Biochemist: This site on the SpoIIAA-like protein from Pontibacter mixes greasy side chains with charges and exposed backbone. How does an antibody Fv cover the first while satisfying the rest?

The target: MILLQNSILRLEYNPATDILQVRYPDLQRYHLSEIRHSLQIMVETIRNYDVRKLMLDARTTSIEIEEEENRQLTLELAGMLSKTRLTKVARVQPSDPEKESRAQRNIEAARKAGILNYEVGTFTTPEEALIWLKA

The starting Fv: VH: EVQLLESGGGLVQPGGSLRLSCAASGISSSSPIPIYWVRQAPGKGLEWIGSILGNPQGTTYYADSAKGRFTISRDNSKNTLYLQMNSLRAEDTAVYYCARGRPRRGLFLALWGQGTLVTVSS VL: DIQMTQSPSSLSASVGDRVTITCQASESVSSYVLAWYQQKPGKAPKLLIYRASSLASGVPSRFSGSGSGTDFTLTISSLQPEDFATYYCQQFNFDESPSVTFGGGTKVEIK

The two are predicted to dock like this:
């Protein structure tokens, strides 16, 4: 069922599997405040439904902000998600060595900050991610 | 304190119409938690009538017994849900409840009103 | 639609008895969408168990839920005077054919 859909986010929840699928927003500098607000709404939705499993689908996400800005946003999101009861977060992104390397650096930064209290997986297809989230 | 209060029940003739209200108090309307109408005929079990999602579109779903006759709507400015019932029949005689979830139990009917009685009789 | 069949439809029991109520679905149902409710005469239902086995707030630990697939069970380990009520199971489906289905109820009466 679609819980929210606007120009920034789409939240699709399957209660039978307890998986929330989210199309990750495009990251544009002059829209960062709206993007942060929408991610807060996503986190509120996770709390209201006690969602345990999250898929962030970034396959079509464009990144038009600096790497440090993206790193800060990632840490902010990880901090908000750490205050939920999530157990697994799957990231779905195109096969791209540079994007994969950036993702690993951001995940490691969040781990070193001590704010990862859920498992994180990275995948190139939603189908692989769903198999892992259901395990 | 969070409460749901149904109103608008009463006696109506077959073929008539009636609008029920479900007023919420102490609840923020910003949460996308579904709200449900559930009825119970005298001496019978619970029957789901329909739901409205908390999404901006106000997506609704109906049981087969309600499709084409009943309409769920919401007025967020009044924090109130409505059930419009048309073409009423004797088998629609029941206590009508509104119900919704709470945080962490958003899908489940954790909060119920006291119900309002609808009697369809000539 | 998925049908939910409760057994028994009624039972008589004494304070202190262990009571078991079953709910059988016509096809497989995710435990994540399965709930149990208690209803006393003249009152609205009360959520007891959500996600098949999780206790709702304020529900005594003598209540427990279990099961998966087509078979689900509500157990009261030591029946108390306030537990004489009717119990309903319920499932959700909001996929292609949205539905919410209650079982027919199980009335627990004092012996």
């Amino acid at each position: 069922m679609i819980l929210l859909q606007n120009s920034i986010l789409r939240l699709e929840y399957n209660p039978a599997t307890d998986i929330l699928q989210v199309r990750y927003p495009d990251l544009q500098r002059y829209h960062l405040s709206e993007i942060r607000h929408s991610l807060q709404i996503m986190v509120e939705t996770i709390r209201n439904y006690d969602v345990r499993k999250l898929m962030l689908d970034a396959r079509t996400t464009s990144i038009e902000i600096e790497e440090e800005e993206n790193r800060q946003l990632t840490l902010e999101l990880a901090g908000m998600l750490s205050k939920t009861r999530l157990t697994k977060v799957a990231r779905v992104q195109p096969s791209d060595p540079e994007k994969e390397s950036r993702a690993q650096r951001n995940i490691e930064a969040a781990r070193k900050a001590g704010i990862l209290n859920y498992e994180v997986g990275t995948f190139t297809t939603p189908e692989e991610a769903l198999i892992w989230l259901k395990a | 304190e969070v409460q749901l209060l149904e109103s608008g029940g009463g006696l109506v003739q077959p073929g008539g119409s009636l609008r029920l209200s479900c007023a919420a108090s102490g609840i923020s309307s910003s949460s996308p938690i579904p709200i449900y109408w559930v009825r119970q005929a005298p001496g019978k079990g619970l029957e789901w009538i329909g739901s409205i999602l908390g999404n901006p579109q106000g997506t609704t779903y109906y049981a087969d017994s309600a499709k084409g006759r009943f309409t769920i709507s919401r007025d967020n400015s009044k924090n109130t849900l409505y059930l419009q019932m048309n073409s009423l029949r004797a088998e629609d005689t029941a206590v009508y409840y509104c119900a919704r979830g709470r945080p962490r139990r958003g899908l489940f009917l954790a909060l119920w009103g006291q119900g309002t009685l609808v009697t369809v009789s000539s | 639609d998925i049908q939910m069949t409760q057994s028994p439809s009624s039972l008589s029991a004494s304070v202190g008895d262990r009571v078991t109520i079953t709910c059988q679905a016509s096809e497989s149902v995710s435990s994540y969408v399965l709930a149990w409710y208690q209803q006393k005469p003249g009152k609205a239902p009360k959520l007891l168990i959500y996600r098949a086995s999780s206790l709702a707030s304020g529900v005594p630990s003598r209540f427990s839920g279990s099961g998966s697939g087509t078979d689900f069970t509500l157990t009261i380990s030591s029946l108390q005077p306030e537990d004489f009520a009717t119990y309903y199971c319920q499932q959700f489906n909001f996929d292609e054919s949205p539905s919410v289905t209650f079982g027919g109820g199980t009335k627990v009466e004092i012996k």

Structural biologist: It sets its loops against the target's N-terminal strands, a helix end and neighboring loops. All structures and binding effects here are predictions from computer-modelled interfaces, not measurements. Numbering runs sequentially along each chain.

Biochemist: In the opening round, is heavy-chain Leu107→Ser predicted to harm or help the complex?

Structural biologist: Harm, badly. This CDR-H3 leucine rests against target Met1, Pro15 and Tyr49, and with serine no reliable binding arrangement emerges. A small polar group probably leaves that hydrophobic patch uncovered.

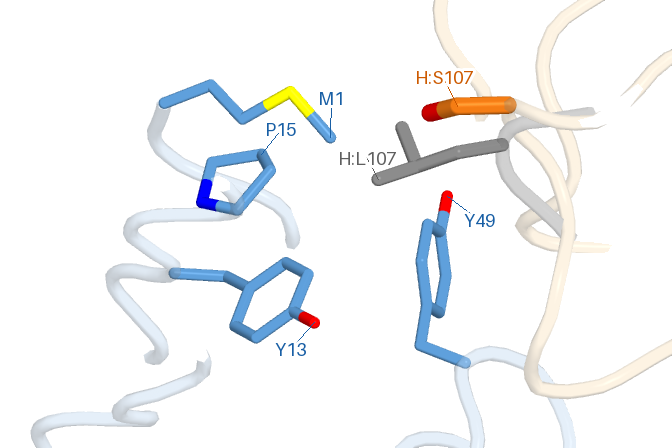
Heavy-chain Leu107→Ser laid onto the earlier pose, with the old side chain gray, the new orange, and target Met1, Tyr13, Pro15 and Tyr49 blue. Throughout, dashed lines are the polar contacts of just the one model drawn; the description keeps to bonds found in a majority of the models.

Biochemist: Does heavy-chain Leu53→Arg + Asn55→Thr reduce predicted affinity?

Structural biologist: Yes, sharply. In CDR-H2, Leu53 lies against target Met1, while Asn55 grazes Ile2 and Leu3. The variant has no trustworthy placement. A charge may suit those greasy neighbors poorly, but the mutations arrive together.

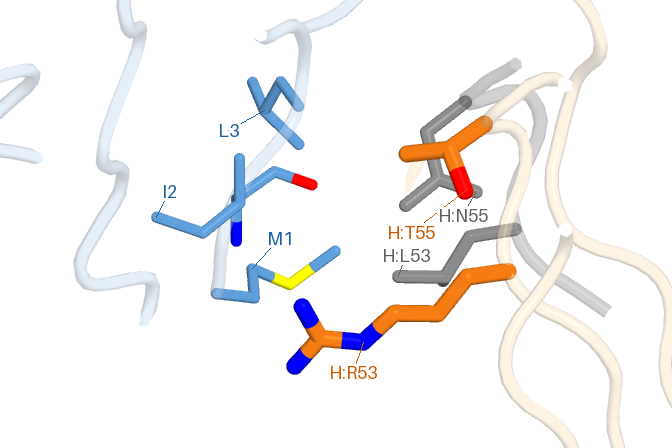
Heavy-chain Leu53→Arg + Asn55→Thr near target Met1, Ile2 and Leu3.

Biochemist: Tell me plainly whether heavy-chain Leu107→Val + light-chain Phe94→Ile should help or harm binding.

Structural biologist: Neither, really, so the baseline stays. Valine keeps target Pro15 and Tyr49 but loses Met1. Isoleucine, in CDR-L3, retains Met1 and adds Asn14 and Pro15, while light-chain Phe92 and Pro98 also reach Met1. The patch stays under hydrophobic cover, which may explain the tolerance.

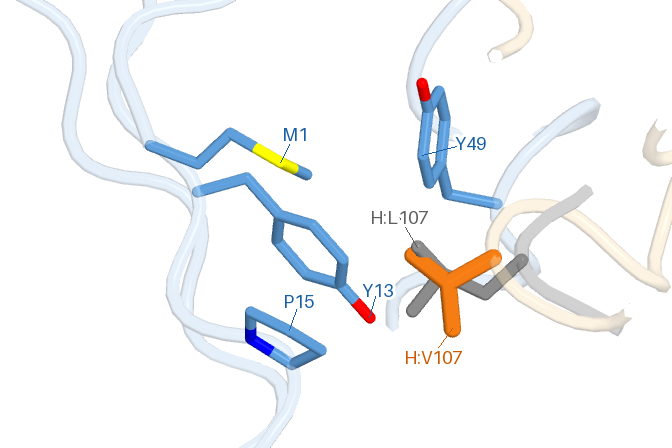
Heavy-chain Leu107→Val beside target Met1, Pro15 and Tyr49.

Biochemist: Claim: heavy-chain Pro34→Arg gives a better predicted binder than the baseline. Agree?

Structural biologist: Disagree; it is far worse. The CDR-H1 proline leans on target Tyr49, and with arginine the model cannot settle on a complex. That nonpolar corner presumably accommodates a long, charged side chain poorly.

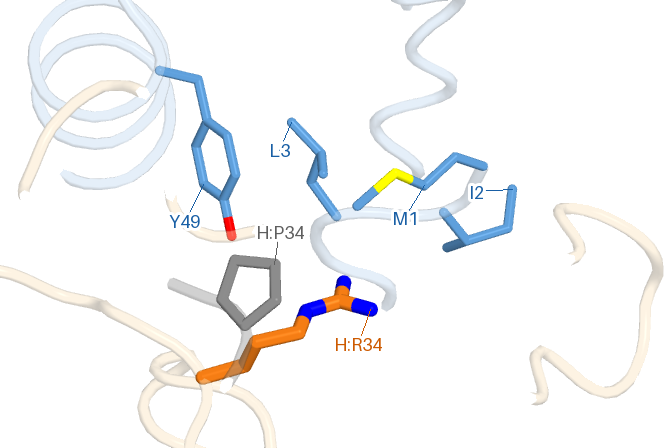
Heavy-chain Pro34→Arg near target Met1, Leu3 and Tyr49.

Biochemist: Is heavy-chain Ser30→Gly + light-chain Ser30→Thr harmful or helpful in the model?

Structural biologist: Very harmful. The heavy-chain serine only brushes target Glu44, whereas the light-chain one sits against Ala16 and hydrogen-bonds to its backbone. The variant docks unconvincingly. Threonine's methyl might crowd that bond, or glycine might loosen CDR-H1; I cannot separate them.

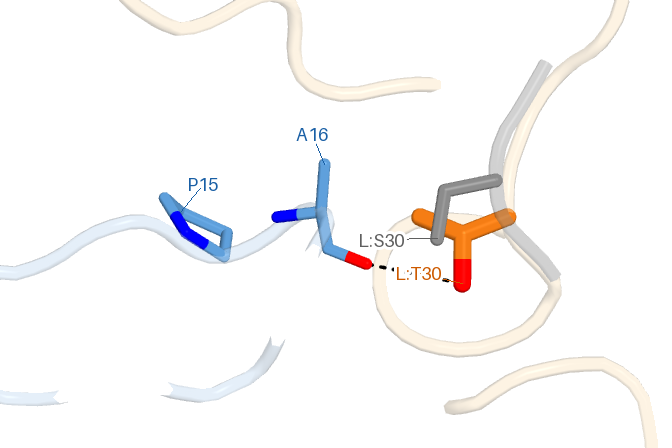
Light-chain Ser30→Thr beside target Pro15 and Ala16.

Biochemist: Does light-chain Tyr32→Ile lower the computed affinity?

Structural biologist: Yes, greatly. This CDR-L1 tyrosine lies across target Thr17 and Asp18, and isoleucine yields no dependable pose. A branched, purely nonpolar side chain may be a poor match for that polar edge.

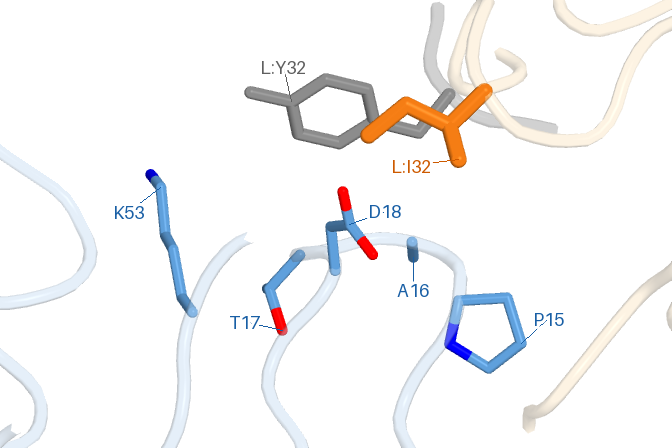
Light-chain Tyr32→Ile near target Ala16, Thr17 and Asp18.

Biochemist: Plainly, should light-chain Tyr32→Asn + Val33→Leu help or harm?

Structural biologist: Neither; predicted binding is about level, so we keep the baseline. Asparagine trades the ring's packing for a hydrogen bond to target Ala16's backbone. Leucine keeps valine's contact with Pro15 and adds Ala16, and heavy-chain Ser31 gains bonds to target Thr45. These gains may offset the missing ring.

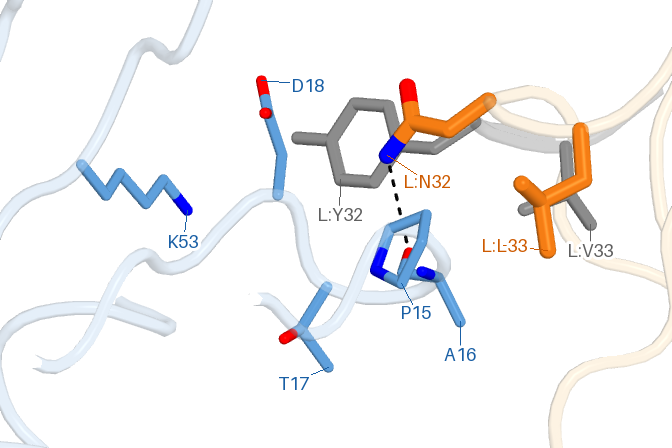
Light-chain Tyr32→Asn + Val33→Leu beside target Pro15, Ala16, Thr17 and Asp18.

Biochemist: Claim: heavy-chain Ser31→Ile + light-chain Phe94→Trp beats the baseline.

Structural biologist: Agree, it is predicted to bind better and becomes the baseline. Isoleucine gives up serine's hydrogen bond to target Asn48 and instead nestles against Glu44 and Asn48 on the helix. Tryptophan extends phenylalanine's reach from Met1 to Pro15. Both plausibly bury more surface, but this round cannot divide the credit.

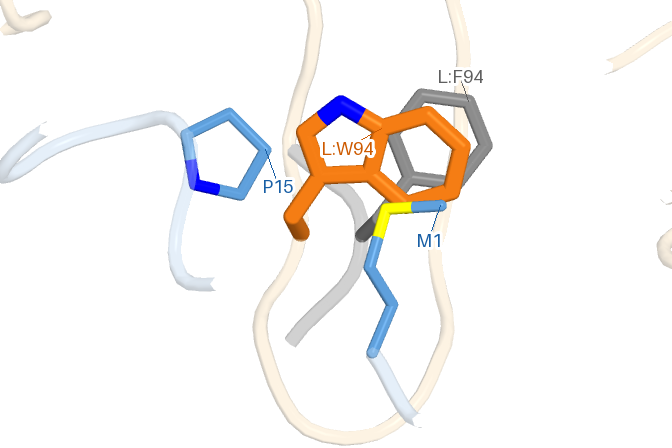
Light-chain Phe94→Trp beside target Met1 and Pro15.

Biochemist: Is heavy-chain Pro56→Arg + light-chain Tyr32→His expected to harm or help?

Structural biologist: Harm, so the baseline holds. Proline touches target Leu4, while arginine finds no lasting partner. Histidine keeps Asp18 and bonds to Ala16's backbone, but loses Thr17. Heavy-chain Arg104 also slips off target Asp50. Uncovering Leu4 could be the cost, though either mutation may contribute.

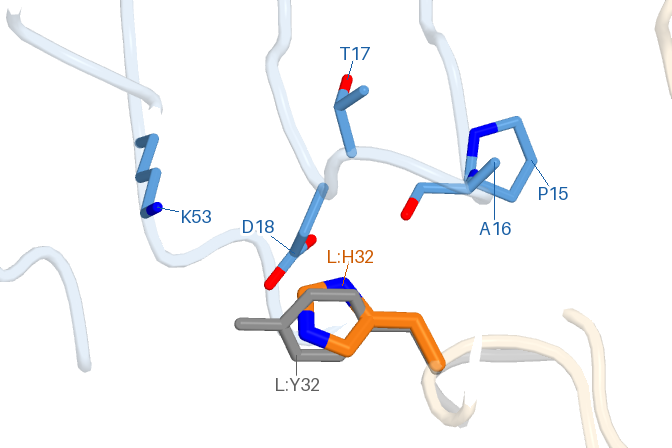
Light-chain Tyr32→His near target Ala16, Thr17 and Asp18.

Biochemist: Does heavy-chain Pro34→Leu reduce predicted affinity?

Structural biologist: No, it raises it greatly, and this becomes the baseline. Proline rests on target Tyr49; leucine reaches Met1 and hydrogen-bonds to Tyr49 through its backbone. Heavy-chain Pro32 gains target Thr45, while Ile33 leaves Asn48. Unlike proline, leucine has a backbone NH to offer. Arginine has one too, so the uncharged, hydrophobic side chain probably matters as well.

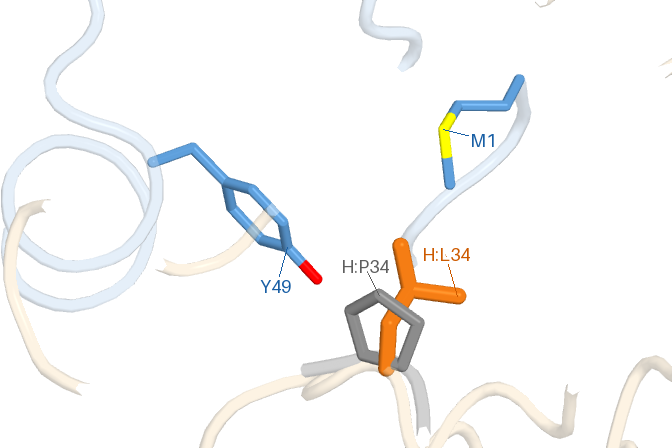
Heavy-chain Pro34→Leu beside target Met1 and Tyr49.

Biochemist: Tell me whether heavy-chain Ser30→Tyr + light-chain Tyr32→Asn helps or harms modelled binding.

Structural biologist: Neither, and it is not kept. Serine hardly reaches target Ile41, whereas the new tyrosine covers His37 and Ile41. Asparagine again swaps Thr17 and Asp18 for Ala16's backbone. Heavy-chain Asn55 gains a bond to target Leu3's backbone, but light-chain Arg51 loses its bond to target Tyr13. The exchanges seem to cancel.

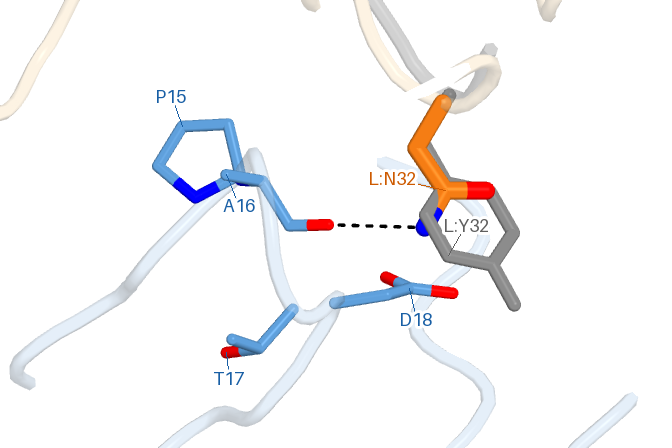
Light-chain Tyr32→Asn near target Ala16, Thr17 and Asp18.

Biochemist: Claim: heavy-chain Pro103→Arg + Arg104→Gly is the better predicted binder.

Structural biologist: Disagree; it is about equal, and the baseline stands. Pro103 skims target Arg47 and Asn48, while Arg103 presses against Arg47, a like charge. Gly104 sheds arginine's packing on Asp50 and Arg85, and its likely repulsion from Arg85. Its backbone still bonds to the backbone of Arg47 and Asn48, suggesting that the main chain does the essential work here.

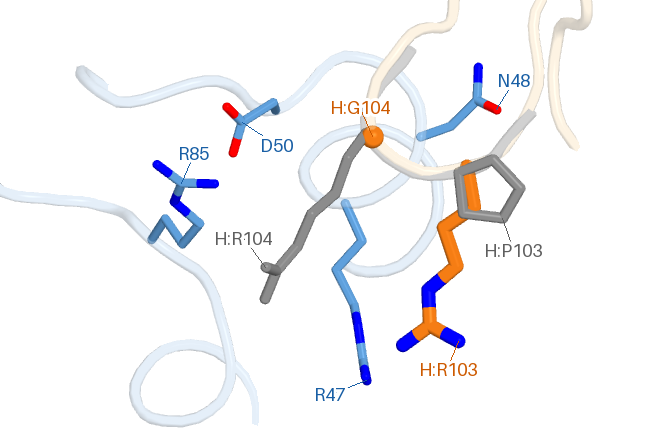
Heavy-chain Pro103→Arg + Arg104→Gly near target Arg47, Asn48, Asp50 and Arg85.

Biochemist: Is light-chain Trp94→Phe harmful or helpful by prediction?

Structural biologist: Roughly neutral; tryptophan stays. The smaller ring keeps target Met1 and loses Pro15 at little apparent cost. That hints that heavy-chain Ile31 drives the earlier paired gain, although the background now differs.

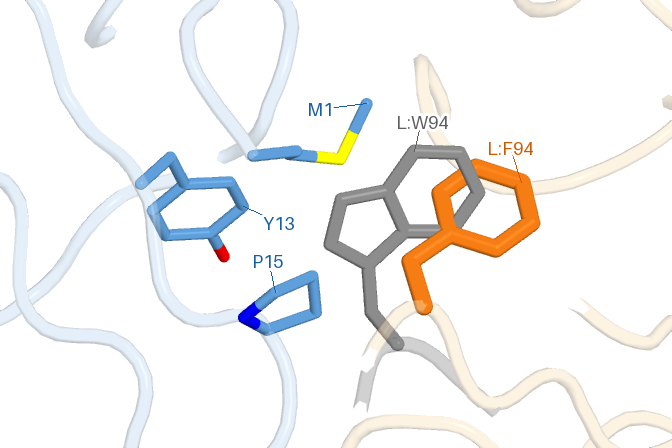
Light-chain Trp94→Phe beside target Met1, Tyr13 and Pro15.

Biochemist: Does heavy-chain Leu53→Asn + light-chain Trp94→Phe reduce expected affinity?

Structural biologist: Yes, severely, so it is dropped. Leu53 now rests on target Leu3; asparagine exchanges that for a bond to Ile2's backbone, and heavy-chain Pro32 replaces Pro56 against target Leu4. Phenylalanine, like tryptophan, touches Met1 and Pro15. Since Trp94→Phe alone is neutral, Asn53 is the likely cause: its hydrogen bond apparently cannot replace hydrophobic packing.

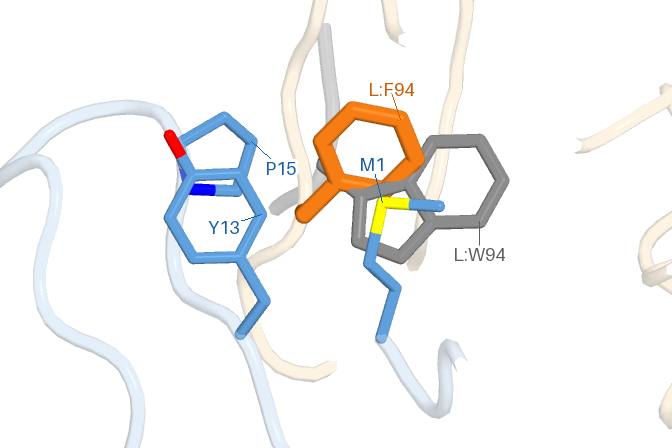
Light-chain Trp94→Phe with target Met1, Tyr13 and Pro15.

Biochemist: Which design comes out best overall?

Structural biologist: The one carrying heavy-chain Ser31→Ile + Pro34→Leu + light-chain Phe94→Trp. It is predicted to bind far better than the start, with a confidently modelled interface.

Its sequence: VH: EVQLLESGGGLVQPGGSLRLSCAASGISSSIPILIYWVRQAPGKGLEWIGSILGNPQGTTYYADSAKGRFTISRDNSKNTLYLQMNSLRAEDTAVYYCARGRPRRGLFLALWGQGTLVTVSS VL: DIQMTQSPSSLSASVGDRVTITCQASESVSSYVLAWYQQKPGKAPKLLIYRASSLASGVPSRFSGSGSGTDFTLTISSLQPEDFATYYCQQFNWDESPSVTFGGGTKVEIK

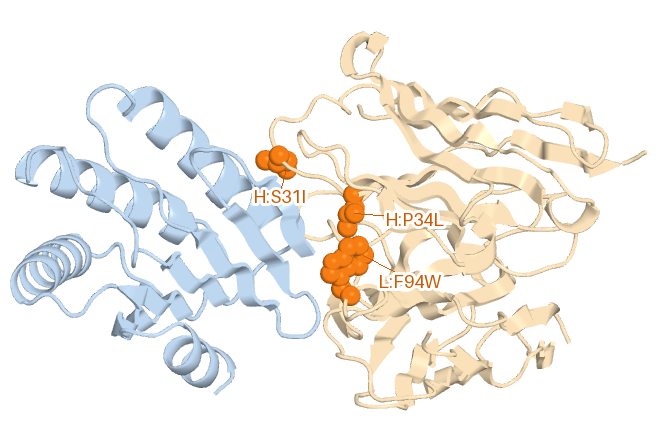
The whole final complex, with the target pale blue, the binder pale orange and the side chains that differ from the start as orange spheres.

Biochemist: So what does this target want?

Structural biologist: The predictions favor hydrophobic cover over its Met1, Leu3, Pro15 and Tyr49, supplied by heavy-chain Leu34, Leu53 and Leu107, with either aromatic tested at light-chain 94. Leu34, which also bonds through its backbone, is the clearest gain. Heavy-chain Ile31 appears to suit the helix, and Pro56 covers target Leu4.

Around that core, the models retain backbone bonds from heavy-chain 104–106 to the target's Arg47–Asn48 stretch. Light-chain Ser30 bonds to target Ala16, and light-chain Arg51 forms salt bridges with target Asp18 and Asp50, though neither is tested alone. Light-chain 32 seems to want tyrosine or a hydrogen-bonding substitute such as asparagine, rather than isoleucine. Above all, the predictions argue against the charged or small polar replacements tried at heavy-chain 34, 53 and 107, where the target offers a greasy surface.